Researcher: The target is the KH-like domain of the GTPase Der from Symbiobacterium thermophilum.

Target sequence: RRISTRELNDLVREAVALNPPPSDKGRRLKIFYATQPHVSPPGFVFFVNDSELVHFSYQRYLENQLRQTYAFEGTPINLYFRTRE

Starting minibinder: SLQAQLREVLRRRFEENGASDLSDVSDIAAEIFREVFGSPDPEVQESFQELIEELIDESDDIDDAIRFAAEVMVVYAEINGLREPLEAFLRQ

In silico complex, binder last:
């Protein structure tokens, strides 16, 4: 299933509001936008300030939000994080 | 970088076409997508153009729209194993 970029970014904004990313040495992960470039399997790209700030627990949190909201339970999902230039 | 090279190509074509609108950026990006990746599945082509158009709707100006388009193209190529076609296109 393909999720529109608008729907995906609304979800991400809401997910971040409910559970803000942890700070790491005074730096906090900032997600600028997200998009879904492919559907088989569903693949989601998050453009961020620094991909090294994406901790495993937060990646899992984002994955769970996607699975719950869009019914991807039991479906493999790929998450990619890219630091913006 | 590949993004920087793509931004330069997008900007050049935007100017050569005498374009002035943000929507022209999405059309040019879709054109380059077809040139780089051949004749992709029509559903894939449509999905790419929809992604670019949605990102451009949130852009403040032409430079921002070009940056979004270049970012998406590079990511698409990398995730789908199509980096070499993109590099070959940019060498022309």
């Amino acid at each position: 299933r393909r999720i529109s970029t608008r729907e995906l970014n609304d979800l991400v904004r809401e997910a971040v509001a409910l559970n803000p990313p942890p700070s790491d040495k005074g730096r906090r992960l900032k997600i600028f936008y997200a998009t879904q470039p492919h559907v088989s399997p569903p693949g989601f790209v998050f453009f961020v300030n620094d991909s090294e700030l994406v901790h495993f627990s937060y990646q899992r949190y984002l994955e769970n939000q996607l699975r719950q909201t869009y019914a991807f339970e039991g479906t493999p999902i790929n998450l990619y994080f890219r630091t913006r230039e | 970088s590949l993004q920087a090279q793509l931004r330069e190509v997008l900007r050049r074509r935007f100017e050569e076409n005498g374009a002035s609108d943000l929507s022209d950026v999405s059309d040019i990006a879709a054109e380059i997508f077809r040139e780089v990746f051949g004749s992709p599945d029509p559903e894939v082509q449509e999905s790419f153009q929809e992604l670019i158009e949605e990102l451009i709707d949130e852009s403040d100006d032409i430079d921002d729209a070009i940056r979004f388009a270049a970012e998406v193209m590079v990511v698409y190529a990398e995730i789908n194993g199509l980096r070499e076609p993109l590099e070959a296109f940019l060498r022309q």

Modeller: All structures and binding outcomes here are computational predictions, not measurements.

Researcher: The first variant is D57→E, in the binder's third helix, where the aspartate has no lasting contact with the target. What happens?

Modeller: It ranks about the same, so the starting sequence remains the working design. The longer glutamate reaches the target's R6 and forms a salt bridge, but that pairing brings no evident advantage.

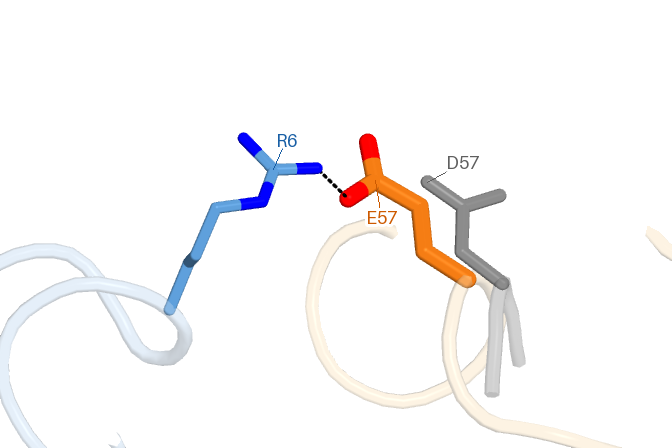
D57→E beside target R6, with the old side chain in gray, the new one in orange and target residues in blue. The close-ups each come from a single predicted structure, whose polar contacts are dashed; the description keeps to bonds found in a majority of the models.

Researcher: In the same helix, E54 hydrogen-bonds to the target's T5. What about E54→V?

Modeller: The change is predicted to be harmless, though it is not kept. Valine rests against target R6. Binder E46 gains a salt bridge with target R2, and binder E50 a hydrogen bond to the T5 backbone, while binder Q3 and E78 lose their contacts with target E85 and R82. These gains and losses may cancel.

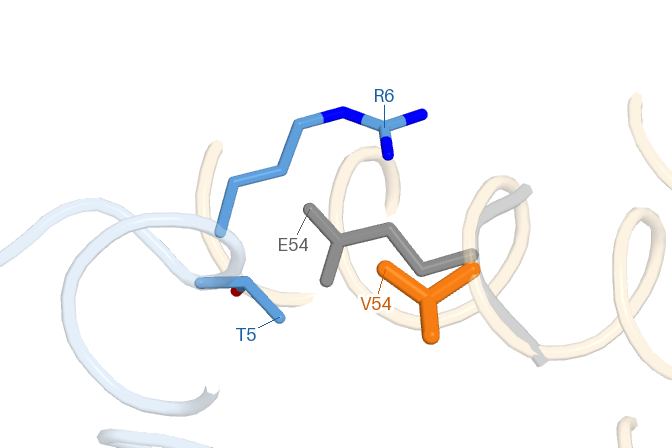
E54→V with target T5 and R6, the old binder overlaid on the new pose.

Researcher: R7, in the binder's first helix, only grazes the target's E85. How does R7→Q fare?

Modeller: The ranking hardly moves. Glutamine makes no persistent contact, which suggests that the arginine contributes little despite the opposite charge nearby.

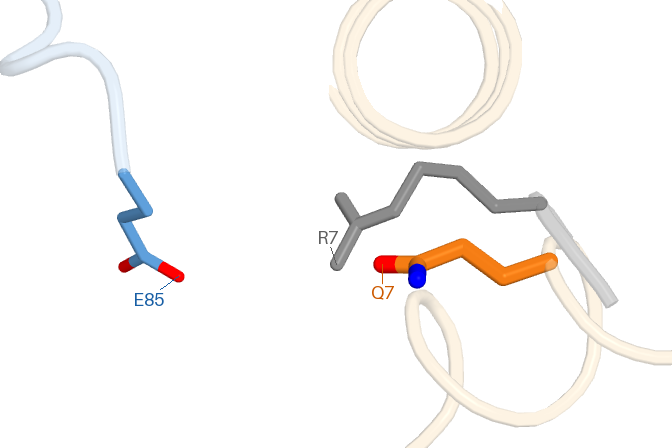
R7→Q with target E85.

Researcher: Binder Q3, also in the first helix, lies against that same E85. And Q3→N?

Modeller: By the model, this variant is about as likely to bind as the working design. Asparagine still touches E85, so a shorter neutral amide seems to serve equally well.

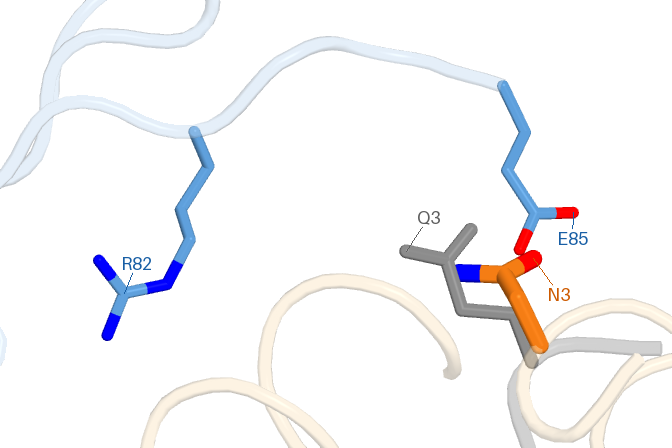
Q3→N with target R82 and E85.

Researcher: In the binder's fourth helix, E78 forms a salt bridge with R82 on a target strand. What does E78→K do?

Modeller: It is predicted to be harmful, and the model cannot place the binder reliably. There are no trustworthy new contacts to read, but reversing the charge probably turns attraction to R82 into repulsion.

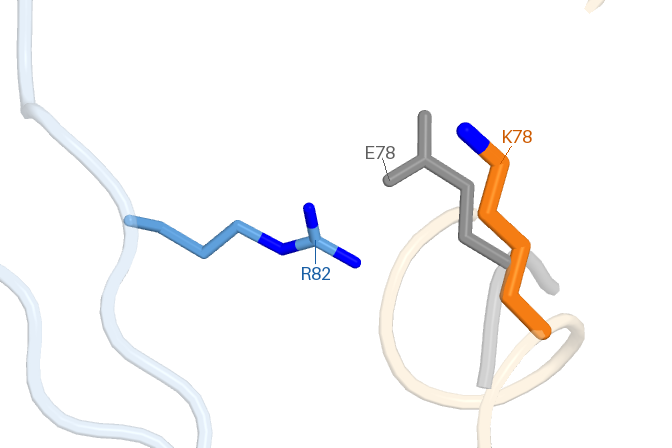
E78→K with target R82.

Researcher: Nearby, binder V75 sits against the target's V45, F47 and R82. How about V75→S?

Modeller: It ranks level with the working design. Serine keeps only the contact with F47, so valine's full bulk appears unnecessary on this largely nonpolar patch.

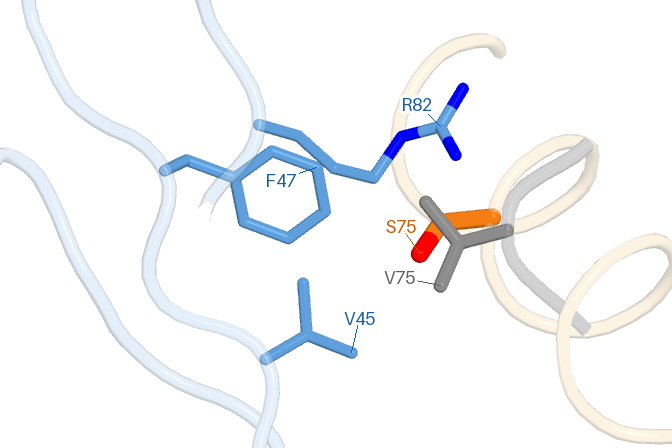
V75→S with target V45, F47 and R82.

Researcher: Binder E71, a turn earlier, hydrogen-bonds to target Y33, leans on F47 and makes a salt bridge with R84. What follows from E71→W?

Modeller: The variant is less likely to bind, by the model, and its pose is uncertain. Tryptophan has no negative charge to offer R84 and may be too bulky for the space, either of which could account for the decline.

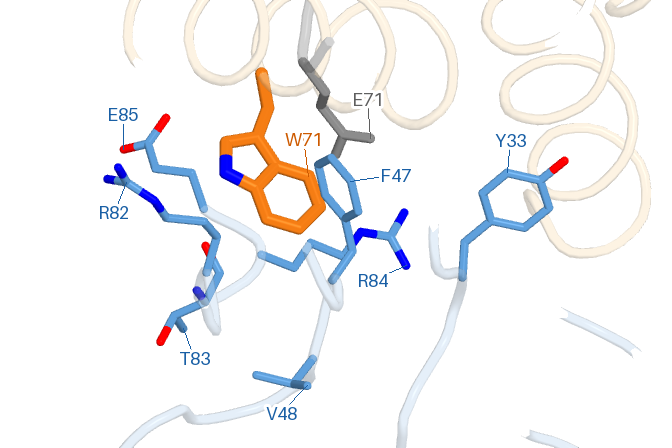
E71→W with target residues including Y33, F47 and R84.

Researcher: Back at binder D57, which has no regular partner on the target, what about D57→W?

Modeller: That is predicted to be harmless, with no benefit. Tryptophan finds no stable partner either, although binder E54 gains a hydrogen bond to the backbone of target R6, and binder E71 settles against target R84. With glutamate also tolerated, position 57 looks permissive.

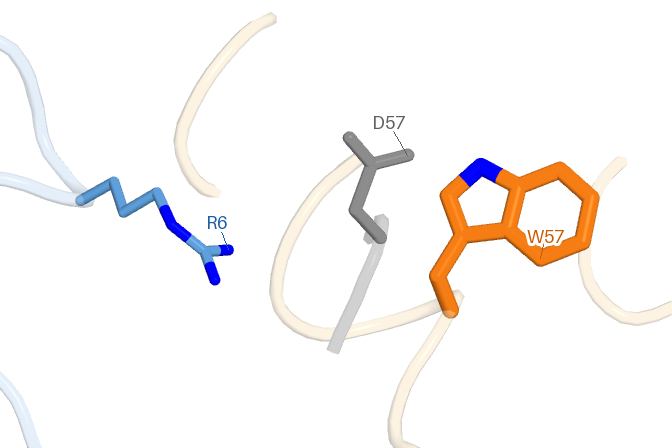
D57→W with target R6.

Researcher: What does V75→A do to the binder's contact with target V45, F47 and R82?

Modeller: It ranks better and becomes the working design. Alanine touches F47 and R82 but not V45, and binder I79 loses its contact with target H38. The contacts alone do not explain the gain. Perhaps a small side chain lets the helix sit more comfortably on the strands. Serine is small too, but the cost of burying its hydroxyl could offset that advantage.

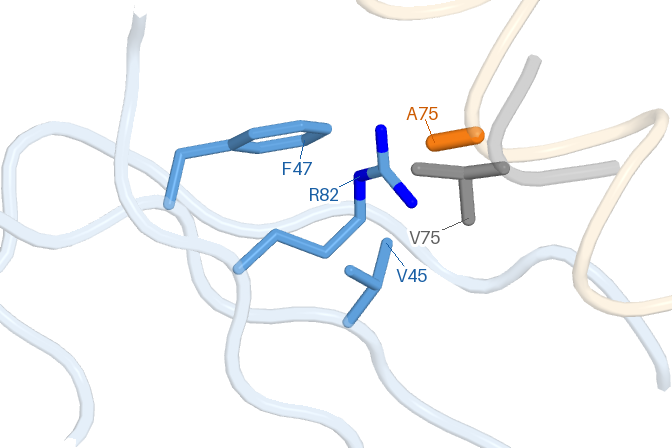
V75→A with target V45, F47 and R82.

Researcher: With A75 in place, consider L51→Y. This leucine in the binder's third helix rests on the target's T35.

Modeller: The prediction is that it does harm. Yet tyrosine touches target R2, T5 and Q36 and hydrogen-bonds to the backbone of I3 and Q36. Binder A75 and I79 also pick up target V45 and H38, respectively. The larger, more polar ring may cost something to accommodate, but these contacts do not reveal why it loses. A richer set of contacts need not mean a better design.

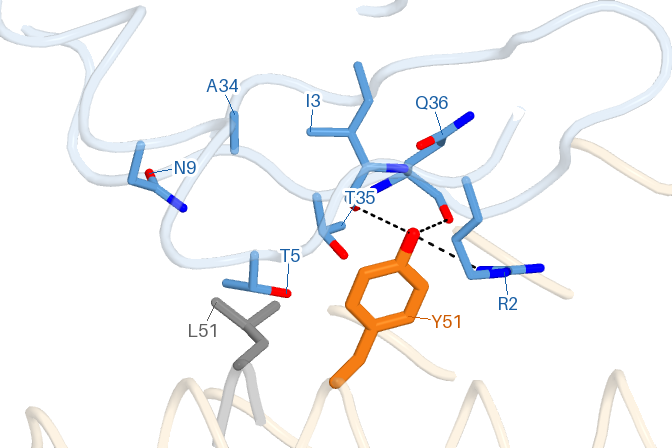
L51→Y with target residues including R2, I3, T5, T35 and Q36.

Researcher: In the working design, E71 hydrogen-bonds to target Y33, lies against F47 and R84, and pairs with the charge of R84. How does E71→D compare?

Modeller: It ranks worse. Aspartate keeps the hydrogen bond and touches Y33 and F47, but no longer engages R84. The charge is the same, so the likely problem is reach: the acid needs to be long enough to meet the arginine.

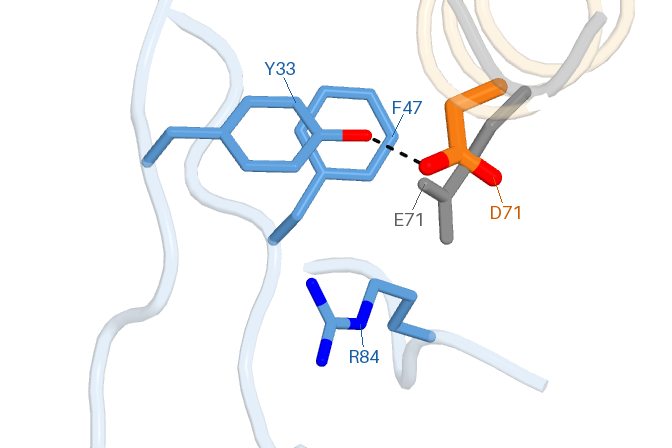
E71→D with target Y33, F47 and R84.

Researcher: R67, in the binder's fourth helix, sits close to the like-charged target R84 and hydrogen-bonds to the backbone of target E85. What about R67→W?

Modeller: The variant is far less likely to bind, by the model, and no dependable pose emerges. Removing an apparent repulsion is evidently not enough. Losing the backbone hydrogen bond or introducing a rigid, bulky ring might be responsible, but this variant cannot separate the two.

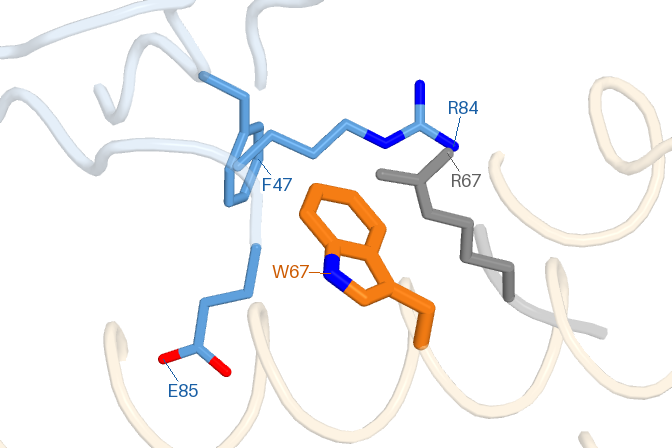
R67→W with target F47, R84 and E85.

Researcher: Binder Q3 still touches target E85. What happens with Q3→R?

Modeller: It is predicted to be harmful. Arginine keeps the contact and adds a salt bridge with E85, while binder E71 gains a hydrogen bond to that residue's backbone. These additions leave the decline unexplained. E85 ends the target chain shown and may be too mobile to make a good anchor. Both neutral amides fare better here.

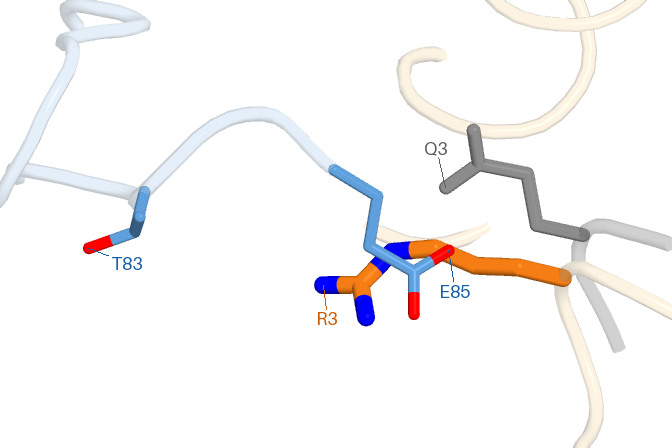
Q3→R with target T83 and E85.

Researcher: Late in the binder's fourth helix, I79 nestles against target V45 and Y80. And I79→P?

Modeller: That variant ranks worse. Proline holds on to Y80 and touches H38 instead of V45. It lacks the backbone NH that helical hydrogen bonding needs, so it may distort the helix as well as cover the nonpolar surface less well.

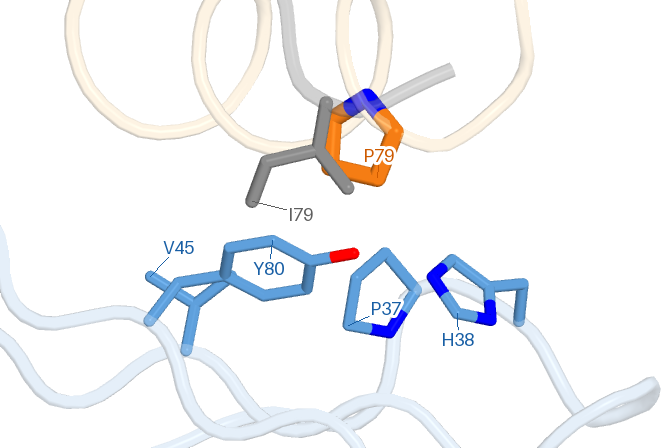
I79→P with target P37, H38, V45 and Y80.

Researcher: Binder F68, earlier in that helix, lies against the target's Y33. What does F68→L give?

Modeller: The ranking is essentially unchanged, and phenylalanine stays. Leucine also meets Y33, suggesting that nonpolar bulk is sufficient at this position, with or without a ring.

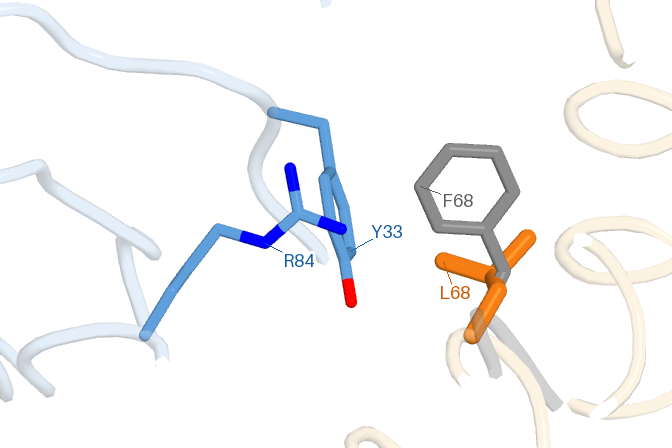
F68→L with target Y33 and R84.

Researcher: Binder L55 touches the same Y33 from the third helix. How does L55→F fare?

Modeller: By the model it is far more likely to bind, and it joins A75 in the working design. Phenylalanine keeps the Y33 contact. Elsewhere, binder V44 meets target P37, and binder E46 lies against target R2 and forms a salt bridge with it. Binder R67 is no longer close to target R84, Q3 leaves target E85, and E71 loses its hydrogen bond to Y33. The broader ring plausibly fits the tyrosine better and shifts how the binder sits, so the benefit may be spread across the interface.

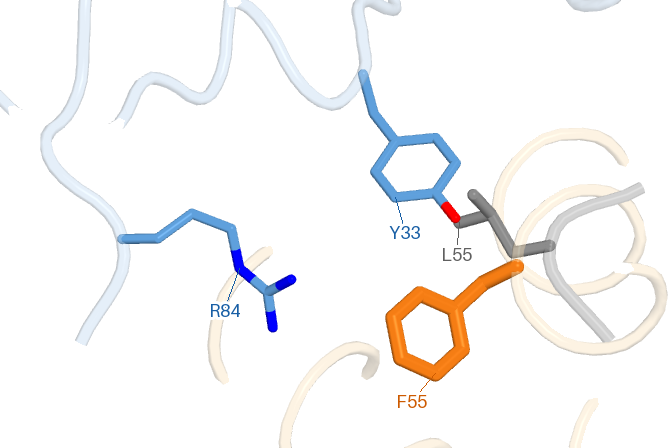
L55→F with target Y33 and R84.

Researcher: Binder E71 now rests on target F47 and R84 and retains its salt bridge with R84. What about E71→N?

Modeller: It ranks far worse, with no reliable placement of the binder. Asparagine is both shorter and uncharged. Taken with tryptophan and aspartate, this suggests that the position needs glutamate's combination of length and negative charge.

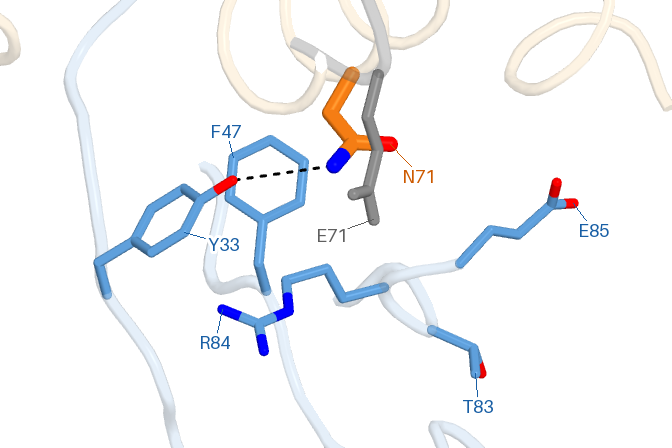
E71→N with target residues including Y33, F47 and R84.

Researcher: A4, in the binder's first helix, makes no sustained contact with the target. What is the effect of A4→R?

Modeller: It is predicted to be harmless but no help, so it is not kept. Arginine also stays clear of the target, which probably explains why the added size and charge matter so little.

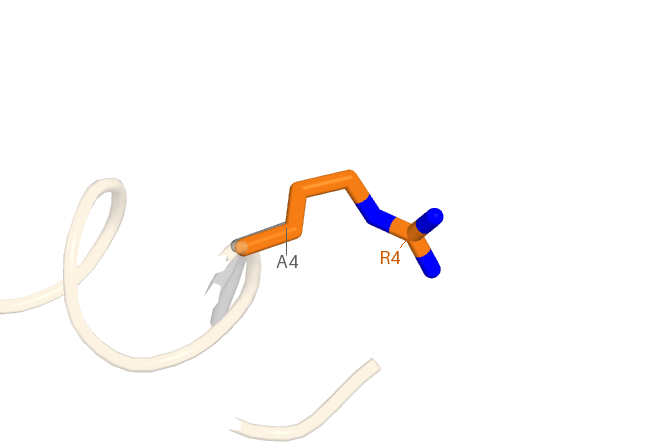
A4→R, with no target residue near enough to be drawn.

Researcher: In the binder's third helix, E46 lies along target R2 and forms a salt bridge with it. How does E46→W turn out?

Modeller: It is predicted to be very harmful. Tryptophan makes no lasting contact. Binder V44 loses target P37, and binder E50 loses both its salt bridge with target R2 and its hydrogen bond to T5. Binder R67 returns to the vicinity of target R84 and hydrogen-bonds to the E85 backbone. E46 therefore seems to help anchor this whole stretch of helix.

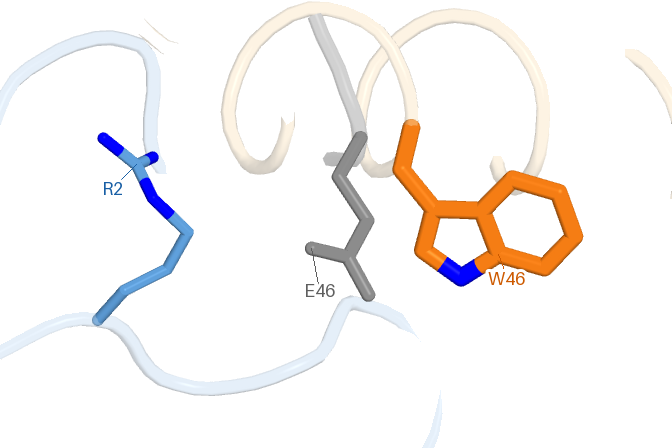
E46→W with target R2.

Researcher: Which design is best overall?

Modeller: The one carrying V75→A + L55→F. It ranks far better than the start, and its interface is predicted with confidence.

Final sequence: SLQAQLREVLRRRFEENGASDLSDVSDIAAEIFREVFGSPDPEVQESFQELIEEFIDESDDIDDAIRFAAEVMVAYAEINGLREPLEAFLRQ

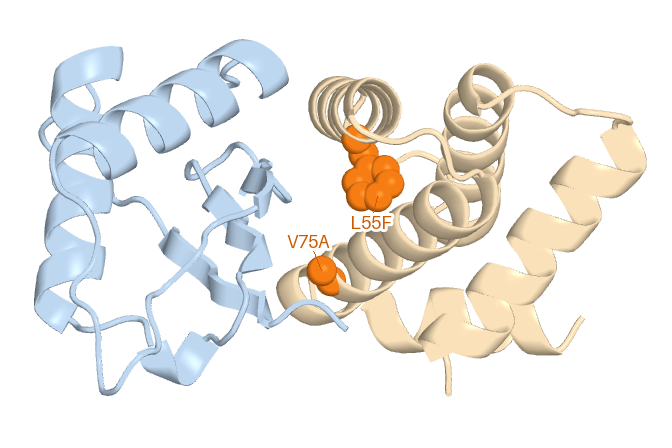
The whole final complex, with the target in pale blue, the binder in pale orange and the side chains that differ from the start as orange spheres.

Researcher: So what does this target want from a binder?

Modeller: The predictions favor nonpolar side chains from the third and fourth helices laid over the target's strands, with acidic residues meeting the surrounding arginines. At target Y33, they favor phenylalanine at binder position 55, while phenylalanine or leucine serves at 68. Against target F47 and R82, alanine at 75 does better than valine or serine. Binder L51 covers target T5, Y33 and T35, and binder I79 covers P37, V45 and Y80.

The best-supported charge pairs are binder E71 with target R84, E46 with R2, and E78 with R82. Binder E50 also engages target R2 and T5, though no variant changes it. Binder positions 4, 7, 54 and 57 tolerate the replacements tried.

The predictions argue against shortening or neutralizing E71, reversing the charge at 78, and placing tryptophan at 46, 67 or 71. They also disfavor proline at 79, tyrosine at 51 and arginine at 3, even though the last two add contacts that look attractive.